# Designing a minibinder against an Hpt domain

A leucine stands out on the helical face of this target, a nonpolar side chain among acidic neighbours. The target is an Hpt domain-containing protein from Tranquillimonas rosea, and its partner is a 92-residue minibinder.

Target sequence: MNRASSQAQFDGQVSAIRDQFLAGLPDRILEMEALCVALRRAPDRGRIDQLGMHLHKIAGIAGSLGYARLGETARRADATVSQAPAEASAAALWHEIEAQVEQCLDDMEDALDALDRSA

Starting binder: SEAEVKKKISNLIVALAINFAELMQENGNEEERKKVIKKYLKAFGILANYLEDEDSRSVDRIKKRVKNAGIDDSPDLSPEELKKIVEIVRSQ

Predicted structure:
Amino acid sequence: MNRASSQAQFDGQVSAIRDQFLAGLPDRILEMEALCVALRRAPDRGRIDQLGMHLHKIAGIAGSLGYARLGETARRADATVSQAPAEASAAALWHEIEAQVEQCLDDMEDALDALDRSA
Amino acid sequence: SEAEVKKKISNLIVALAINFAELMQENGNEEERKKVIKKYLKAFGILANYLEDEDSRSVDRIKKRVKNAGIDDSPDLSPEELKKIVEIVRSQ
């Protein structure tokens, strides 16, 4: 088996997955921004759980694609949301994750900015 | 007053954000999600200038999304545009 050929195929598959992840970021950013705007006015457990689904999807892939801080920050916030009991205060939970969510949004914008410069 | 108008517009964008989040959760189909995004993105871009200081980073990111989508981001909010935004919010 040709090791160089297998390496090239693997690198091509990772690149395609990264391109798909990045192509979805503009919409994901807007969805998360809307949730943040709503949560800053009125913390709500349902909206926090929606945000948690975004964080979970980011955490599942971002680190493997080379976005280490984005992946780790999303993982921590996802864990906080996922482990919160059903009766947890929405305001307290939002306060706990808000800075991490803002960091994720900034890291996603940075990823898009880097993509534009490399084009 | 100017402050009262800004507060009403701020409340409108919060209601718009809530409606958007609900619609995006309901829509698993990519084409339908893109239609919802297109419908709401211009309204977000127009109203982002009325968000409070605590939302200032959100304003920047929303403006980037509007610009990236090639949508006219003029701050001119006509009565007709405001009525359309209110109707979107009230439609559920």

Every structure and outcome here is computed, and none is confirmed by experiment.

In the starting model, binder helices 1 and 2 cover the target's Leu30, Ala34 and Val37. An acidic binder loop meets target Arg40 and Arg41, while basic residues on helix 3 face target Glu102, Asp106, Glu109 and Asp113. Each step mutates the incumbent, the best binder so far.

## The helical face and its flanking loop

Step 1. Do isoleucine 18 to tyrosine, leucine 41 to tryptophan and arginine 57 to aspartate leave the target bound more firmly?

Result: No, far less firmly in the prediction, so the starting design stays. In it, binder Ile18 touches target Ala38 and Arg47, binder Leu41 covers target Leu30, and binder Arg57 pairs with target Asp106. The variant cannot be placed reliably. Crowding by the rings and repulsion between aspartates are both plausible causes.

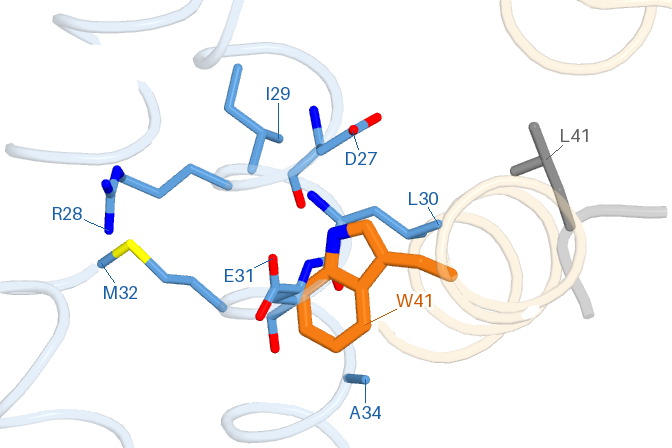
Leucine 41 to tryptophan is overlaid on the earlier pose, with the old side chain gray, the new one orange and target residues including Leu30 blue. In every panel, a dashed line is a polar contact in that particular model; some don't hold up in repeat predictions, and the text doesn't count them.

Step 2. What would you expect isoleucine 13 to alanine to do to binding?

Result: It is predicted to strengthen it, and Ala13 is carried forward. Neither side chain at this helix 1 position keeps a contact with the target, so the contacts do not explain the gain. The smaller residue may change how the binder's own helices settle.

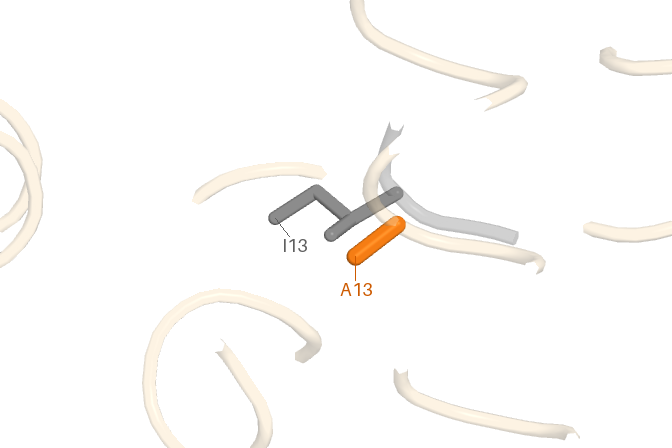
Isoleucine 13 to alanine is shown, with no target residue near enough to draw.

Step 3. Do isoleucine 37 to valine, tyrosine 40 to phenylalanine and aspartate 55 to glutamate compromise binding relative to the incumbent?

Result: Yes, predicted binding suffers badly, and the set is dropped. In helix 2, Ile37 rests on target Asp27, whereas the valine only grazes it and the new Phe40 just reaches target Leu30. In the loop, Asp55 forms salt bridges with target Arg40 and Arg41, which Glu55 loses. That loss may matter, but contacts shift elsewhere too and no mutation is isolated.

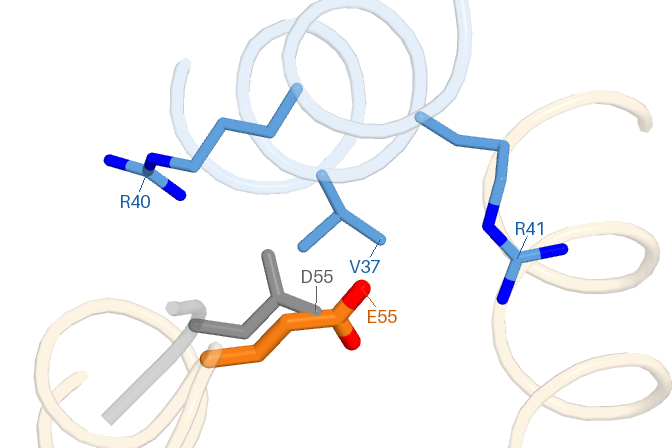
Aspartate 55 to glutamate is shown beside target Val37, Arg40 and Arg41.

Step 4. True or false: alanine 17 to serine would favor binding.

Result: False; it strongly disfavors predicted binding, and the incumbent stays. Both side chains sit on helix 1 against target Ala34 and Val37. Farther away, binder Phe44 leaves target Leu30 and binder Arg65 leaves target Ile29. The added hydroxyl may alter how this particular design sits, but the local contacts do not explain the drop.

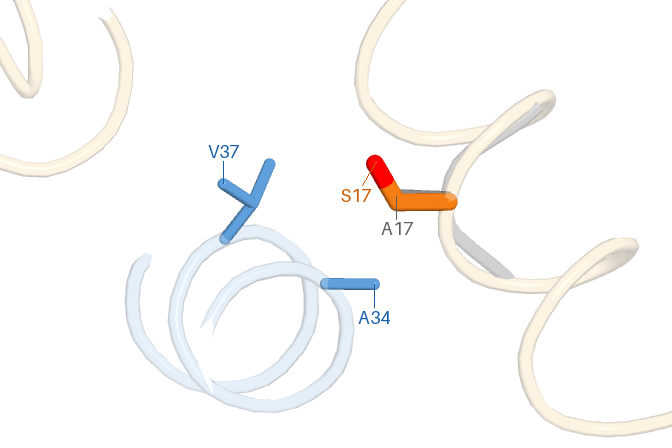
Alanine 17 to serine is shown against target Ala34 and Val37.

Step 5. Does the variant with methionine 24 to lysine, aspartate 55 to tryptophan and lysine 64 to tyrosine show enhanced affinity?

Result: No, predicted affinity is greatly diminished, and the variant is discarded without a dependable pose. In the incumbent, Met24 lies against target Glu31, binder Asp55 holds target Arg40 and Arg41, and binder Lys64 pairs with target Glu109 and Asp113. Neutral aromatic rings cannot make those salt bridges, which probably contributes.

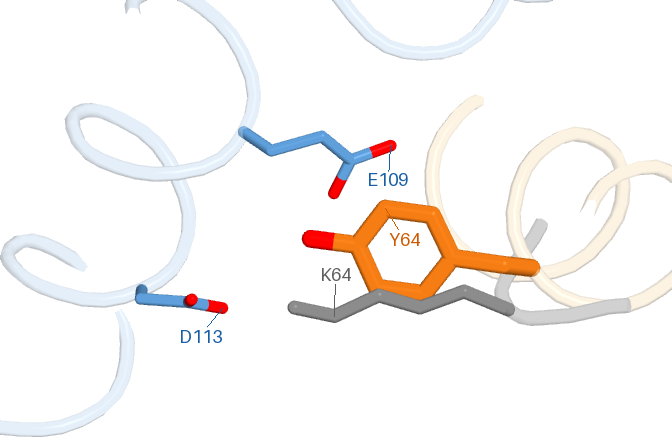
Lysine 64 to tyrosine is overlaid on the earlier pose near target Glu109 and Asp113.

Step 6. Is the target held more firmly after isoleucine 37 to arginine, leucine 41 to tyrosine and serine 58 to methionine?

Result: No, the modelled hold is much weaker, and nothing is kept. Binder Ile37 and Leu41 lie on target Asp27 and Leu30, while Ser58 in helix 3 hydrogen-bonds to target Glu33 and Arg40. All the replacements are larger, and methionine lacks the hydroxyl. Crowding or lost hydrogen bonds could be responsible, though the variant's placement is uncertain.

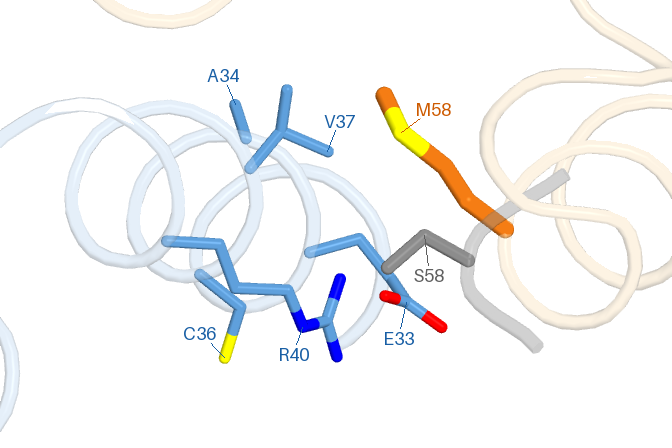
Serine 58 to methionine is shown near target Glu33, Val37 and Arg40.

## Helix 3 and the charged edges

Step 7. What effect on binding, if any, would you expect from phenylalanine 20 to leucine, aspartate 55 to leucine and arginine 57 to glutamine?

Result: A large weakening is predicted, so the incumbent remains. Its Phe20 spreads over target Leu30, Glu31 and Ala34, its Asp55 pairs with the target arginines, and its Arg57 pairs with target Glu102 and Asp106. No clear bound arrangement emerges for the variant, perhaps because it gives up a broad ring and complementary charges together.

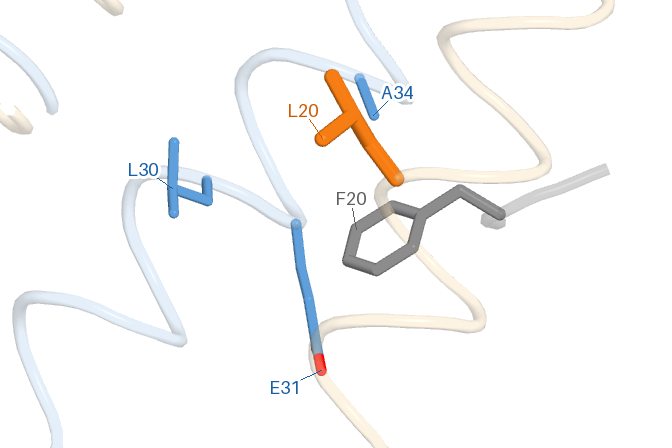
Phenylalanine 20 to leucine is shown with target Leu30, Glu31 and Ala34.

Step 8. Is binding compromised by glutamate 22 to arginine, arginine 57 to lysine and arginine 65 to lysine?

Result: Yes, severely in the prediction, and the set is dropped. Beforehand, binder Glu22 pairs with target Arg47, binder Arg57 with target Glu102 and Asp106, and binder Arg65 with target Glu109 while lying along target Pro26 and Ile29. Lysine keeps the charge but has less reach and fewer hydrogen-bond donors than arginine. With no trustworthy pose, that explanation is tentative.

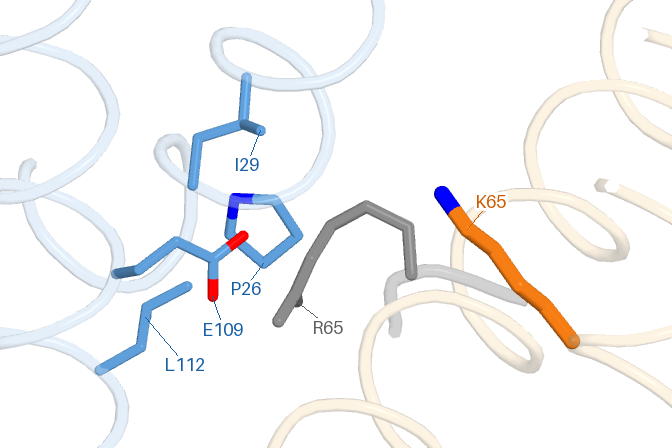
Arginine 65 to lysine is overlaid on the earlier pose near target Pro26, Ile29 and Glu109.

Step 9. True or false: asparagine 68 to leucine would favor binding.

Result: False; computed binding falls sharply, and Asn68 stays. This helix 3 residue has no lasting contact with the target, yet the leucine variant cannot be positioned with confidence. The contacts offer no explanation, although an effect on the binder's own fold is possible.

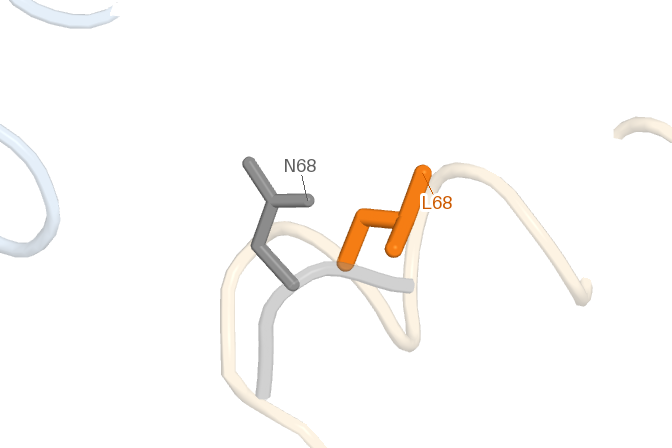
Asparagine 68 to leucine is overlaid on the earlier pose, with no target residue close enough to show.

## The loop and its neighbouring helices

Step 10. Does the aspartate 55 to glutamate variant show enhanced affinity over the incumbent?

Result: No, modelled affinity is much diminished, and Asp55 is retained. The aspartate bridges target Arg40 and Arg41, whereas glutamate pairs with Arg41 alone. The charge is unchanged, so the extra methylene probably puts the carboxylate out of position. This mutation alone could account for the outcome of step 3.

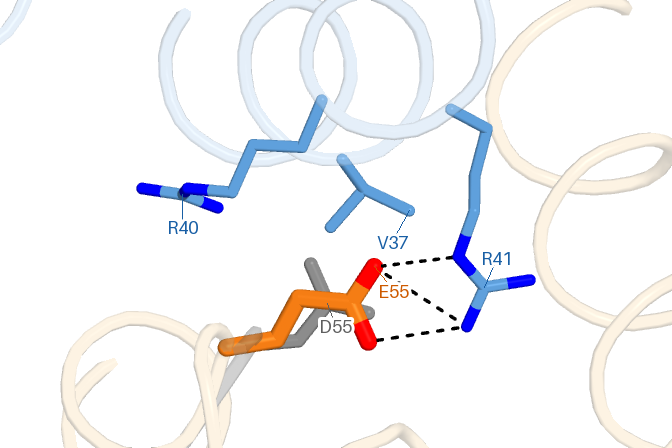
Aspartate 55 to glutamate is drawn with target Val37, Arg40 and Arg41.

Step 11. Does glutamate 54 to serine leave the target bound more firmly?

Result: No, less firmly by prediction, so Glu54 stays. This loop residue leans on target Arg40 and forms a salt bridge with target Arg41. Short, neutral serine scarcely reaches either, and a new contact between binder Ile18 and target Ala38 apparently does not compensate.

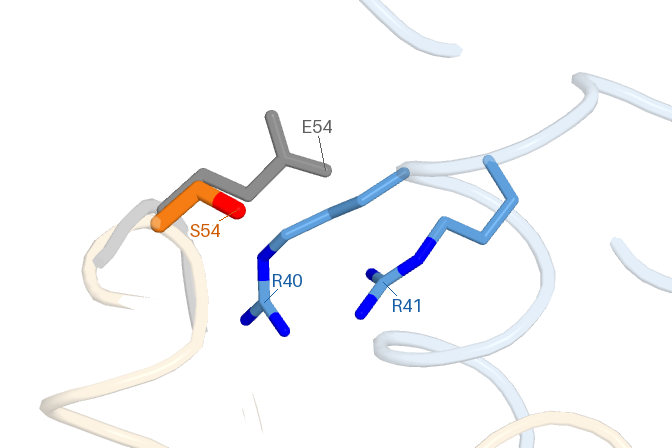
Glutamate 54 to serine is shown beside target Arg40 and Arg41.

Step 12. How would you expect binding to respond to leucine 51 to valine, glutamate 54 to leucine and isoleucine 62 to phenylalanine?

Result: It is predicted to weaken greatly, and nothing carries forward. In the binder loop, Leu51 touches target Val37 and Glu54 engages the target arginines, while Ile62 in helix 3 meets target Glu33. The variant has no reliable pose. Shorter reach, lost charge and a bulky ring could each play a part.

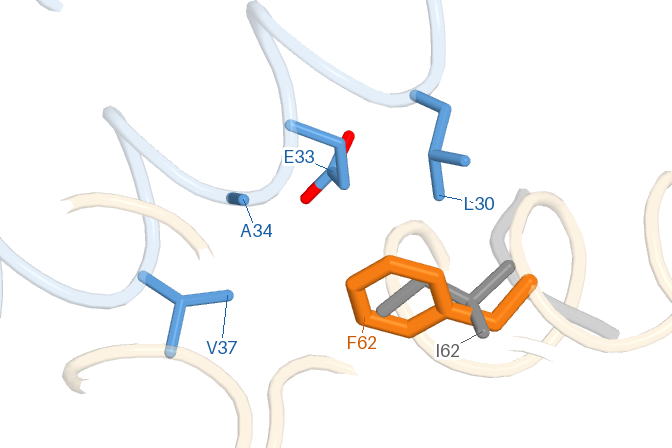
Isoleucine 62 to phenylalanine is shown near target Leu30, Glu33, Ala34 and Val37.

Step 13. Do phenylalanine 44 to alanine, arginine 61 to asparagine and lysine 64 to alanine compromise binding?

Result: Yes, the computed loss is large, and the incumbent stands. Its Phe44 touches target Leu30, its Arg61 forms salt bridges with target Glu33, Glu102 and Asp106, and its Lys64 with target Glu109 and Asp113. Small neutral replacements probably leave much of this acidic surface unpartnered, though where the variant sits is unclear.

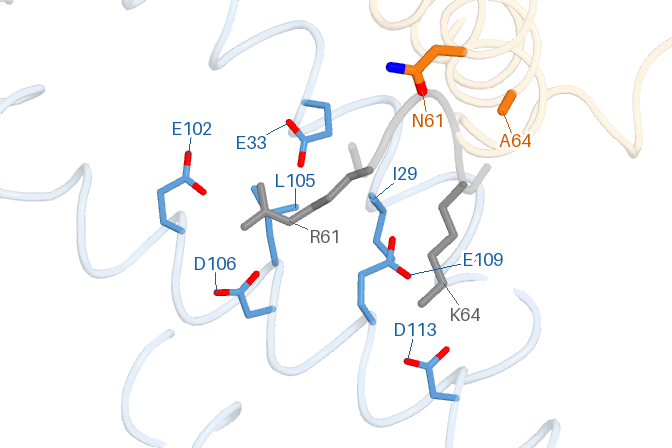
Arginine 61 to asparagine and lysine 64 to alanine are overlaid on the earlier pose near target Glu33, Glu102, Asp106, Glu109 and Asp113.

Step 14. True or false: valine 14 to isoleucine, serine 58 to glutamate and lysine 64 to arginine would favor binding.

Result: False; predicted binding is far poorer, and the set is discarded. Binder Val14 rests against target Arg41 and binder Lys64 pairs with target Glu109 and Asp113, and both replacements are conservative. Glu58, however, would put an acid where serine hydrogen-bonds to target Glu33. It is a reasonable suspect, but it is not isolated and the pose is unresolved.

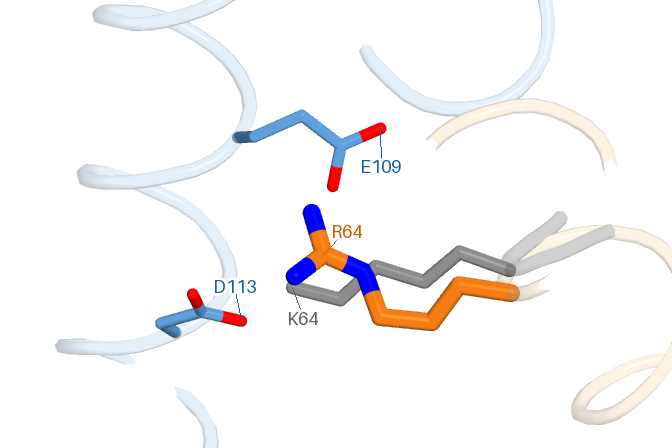
Lysine 64 to arginine is overlaid on the earlier pose beside target Glu109 and Asp113.

## The helix bundle and the interface rim

Step 15. Is affinity enhanced in the variant with alanine 17 to serine, isoleucine 37 to valine and valine 59 to alanine?

Result: Yes, predicted affinity is enhanced, and all three mutations join the incumbent. Binder Ser17 still meets target Ala34 and Val37, binder Val37 still meets target Asp27, and position 59 in helix 3 has no steady target contact either way. Binder Ile62 and Arg65 gain contact with target Leu30 as binder Phe44 loses it, and binder Arg57 releases target Asp106.

The same serine is costly alone in step 4. Smaller side chains elsewhere may let the helices accommodate it, but no single mutation can take the credit.

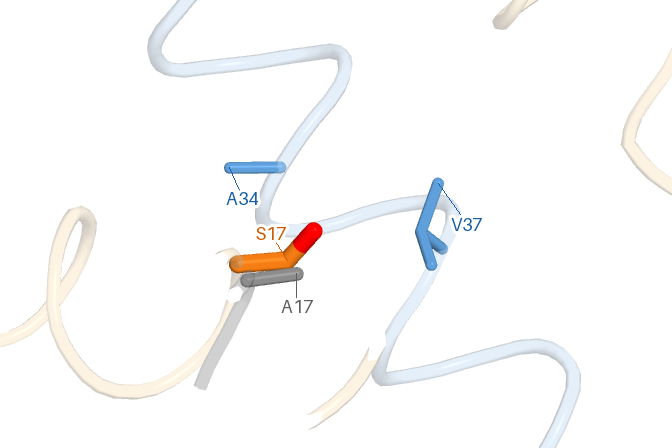
Alanine 17 to serine is drawn beside target Ala34 and Val37.

Step 16. Is the target bound more firmly after lysine 83 to glutamate?

Result: No, less firmly in the model, and Lys83 stays. Neither residue at this helix 4 position makes a steady target contact, so the contacts leave the loss unexplained. Charge reversal might act through the binder's fold or through distant repulsion from the acidic target.

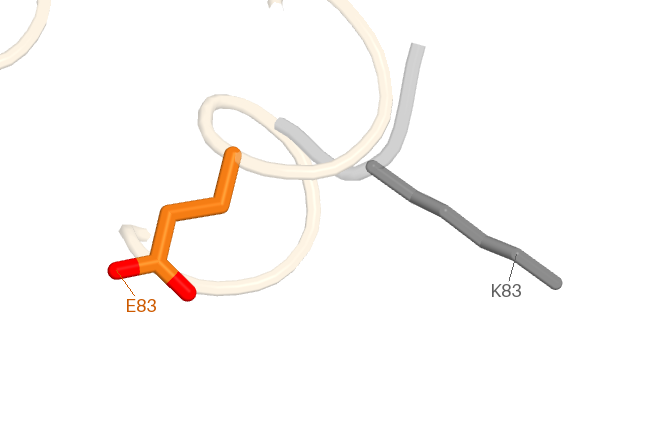
Lysine 83 to glutamate is shown with the old binder overlaid on the new pose and no target residue in range.

Step 17. What would you expect asparagine 11 to aspartate, alanine 21 to valine and glutamate 22 to arginine to do to binding?

Result: They are predicted to strengthen it, and these helix 1 mutations are kept. Binder Asp11 gains a salt bridge to target Arg41, where asparagine has no steady contact. Binder Val21 keeps alanine's contact with target Leu35 and adds target Ala34. Binder Glu22 by now only brushes target Arg47, and Arg22 has no regular partner.

Elsewhere, binder Ser10 hydrogen-bonds to target Arg41, binder Glu54 loses its bridge to that residue, and binder Arg57 regains target Asp106. The new charge pair and fuller packing plausibly help, though their shares are unknown.

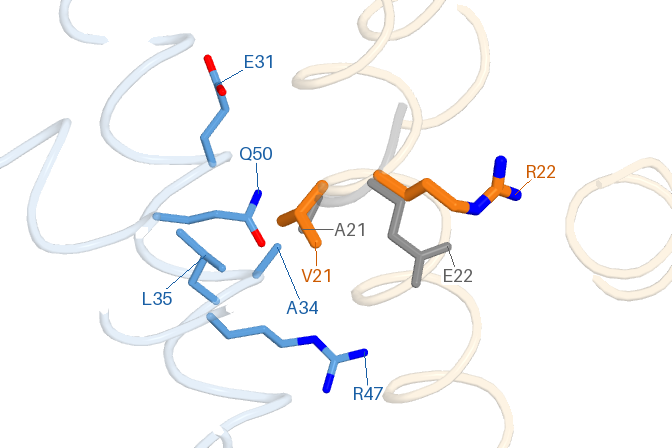
Alanine 21 to valine and glutamate 22 to arginine are shown near target Ala34, Leu35, Arg47 and Gln50.

Step 18. Do phenylalanine 44 to tyrosine, arginine 57 to leucine and serine 58 to threonine compromise binding?

Result: Yes, modelled binding drops steeply, and the incumbent is unchanged. Its Phe44 again touches target Leu30, its Arg57 bridges target Glu102 and Asp106, and its Ser58 bonds to target Glu33 and Arg40. The variant finds no convincing pose. Leucine removes a charge, and the added hydroxyl and methyl groups may also fit poorly.

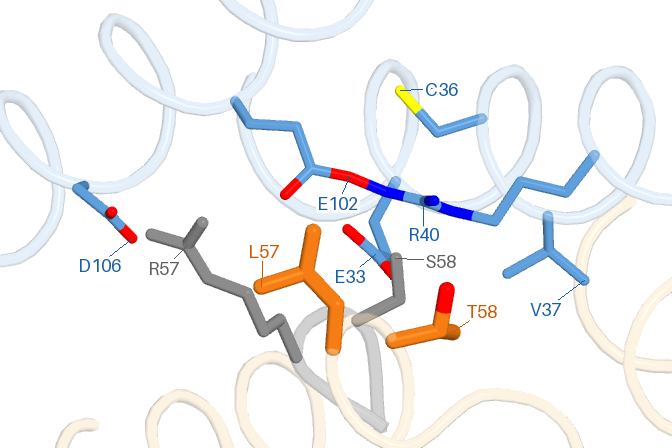
Serine 58 to threonine and arginine 57 to leucine are shown near target Glu33, Arg40, Glu102 and Asp106.

Step 19. True or false: methionine 24 to phenylalanine, leucine 41 to asparagine and arginine 57 to glutamate would favor binding.

Result: False; they heavily disfavor predicted binding and are dropped. Binder Met24 lies on target Glu31, and binder Leu41 on target Leu30. Asparagine would cover that leucine poorly, and Glu57 would face the target acids that arginine attracts. Both explanations are inferences, since the variant has no dependable placement.

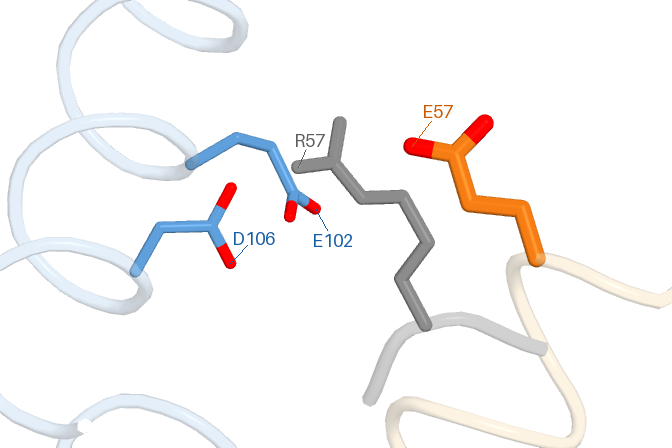
Arginine 57 to glutamate is overlaid on the earlier pose near target Glu102 and Asp106.

## The whole interface

The best design overall comes from step 17 and carries Asp11, Ala13, Ser17, Val21, Arg22, Val37 and Ala59. It is predicted to bind far better than the start, with a confidently modelled interface.

Final binder: SEAEVKKKISDLAVALSINFVRLMQENGNEEERKKVVKKYLKAFGILANYLEDEDSRSADRIKKRVKNAGIDDSPDLSPEELKKIVEIVRSQ

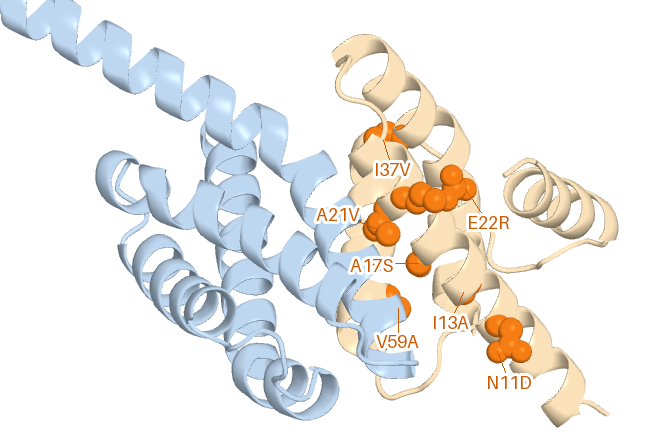
The final complex shows the target in pale blue and the binder in pale orange, with side chains that differ from the start as orange spheres.

The predictions favor a nonpolar centre, with binder Phe20, Leu41, Phe44 and Ile62 around target Leu30, and compact side chains at binder positions 17 and 21 against target Ala34. Near target Arg40 and Arg41, they favor acids at binder positions 11, 54 and 55, specifically aspartate at 55, and a small hydrogen-bonding serine at 58. Opposite the target's acidic patch, they favor the long, positive side chains of binder Arg57, Arg61, Lys64 and Arg65.

The predictions argue against lengthening binder Asp55, trimming Glu54 to serine, or making combined changes that strip helix 3 of its positive charge or crowd the centre. They also suggest caution at binder positions 68 and 83, which matter without steady target contacts, and at position 17, where the value of a serine depends on the mutations that accompany it.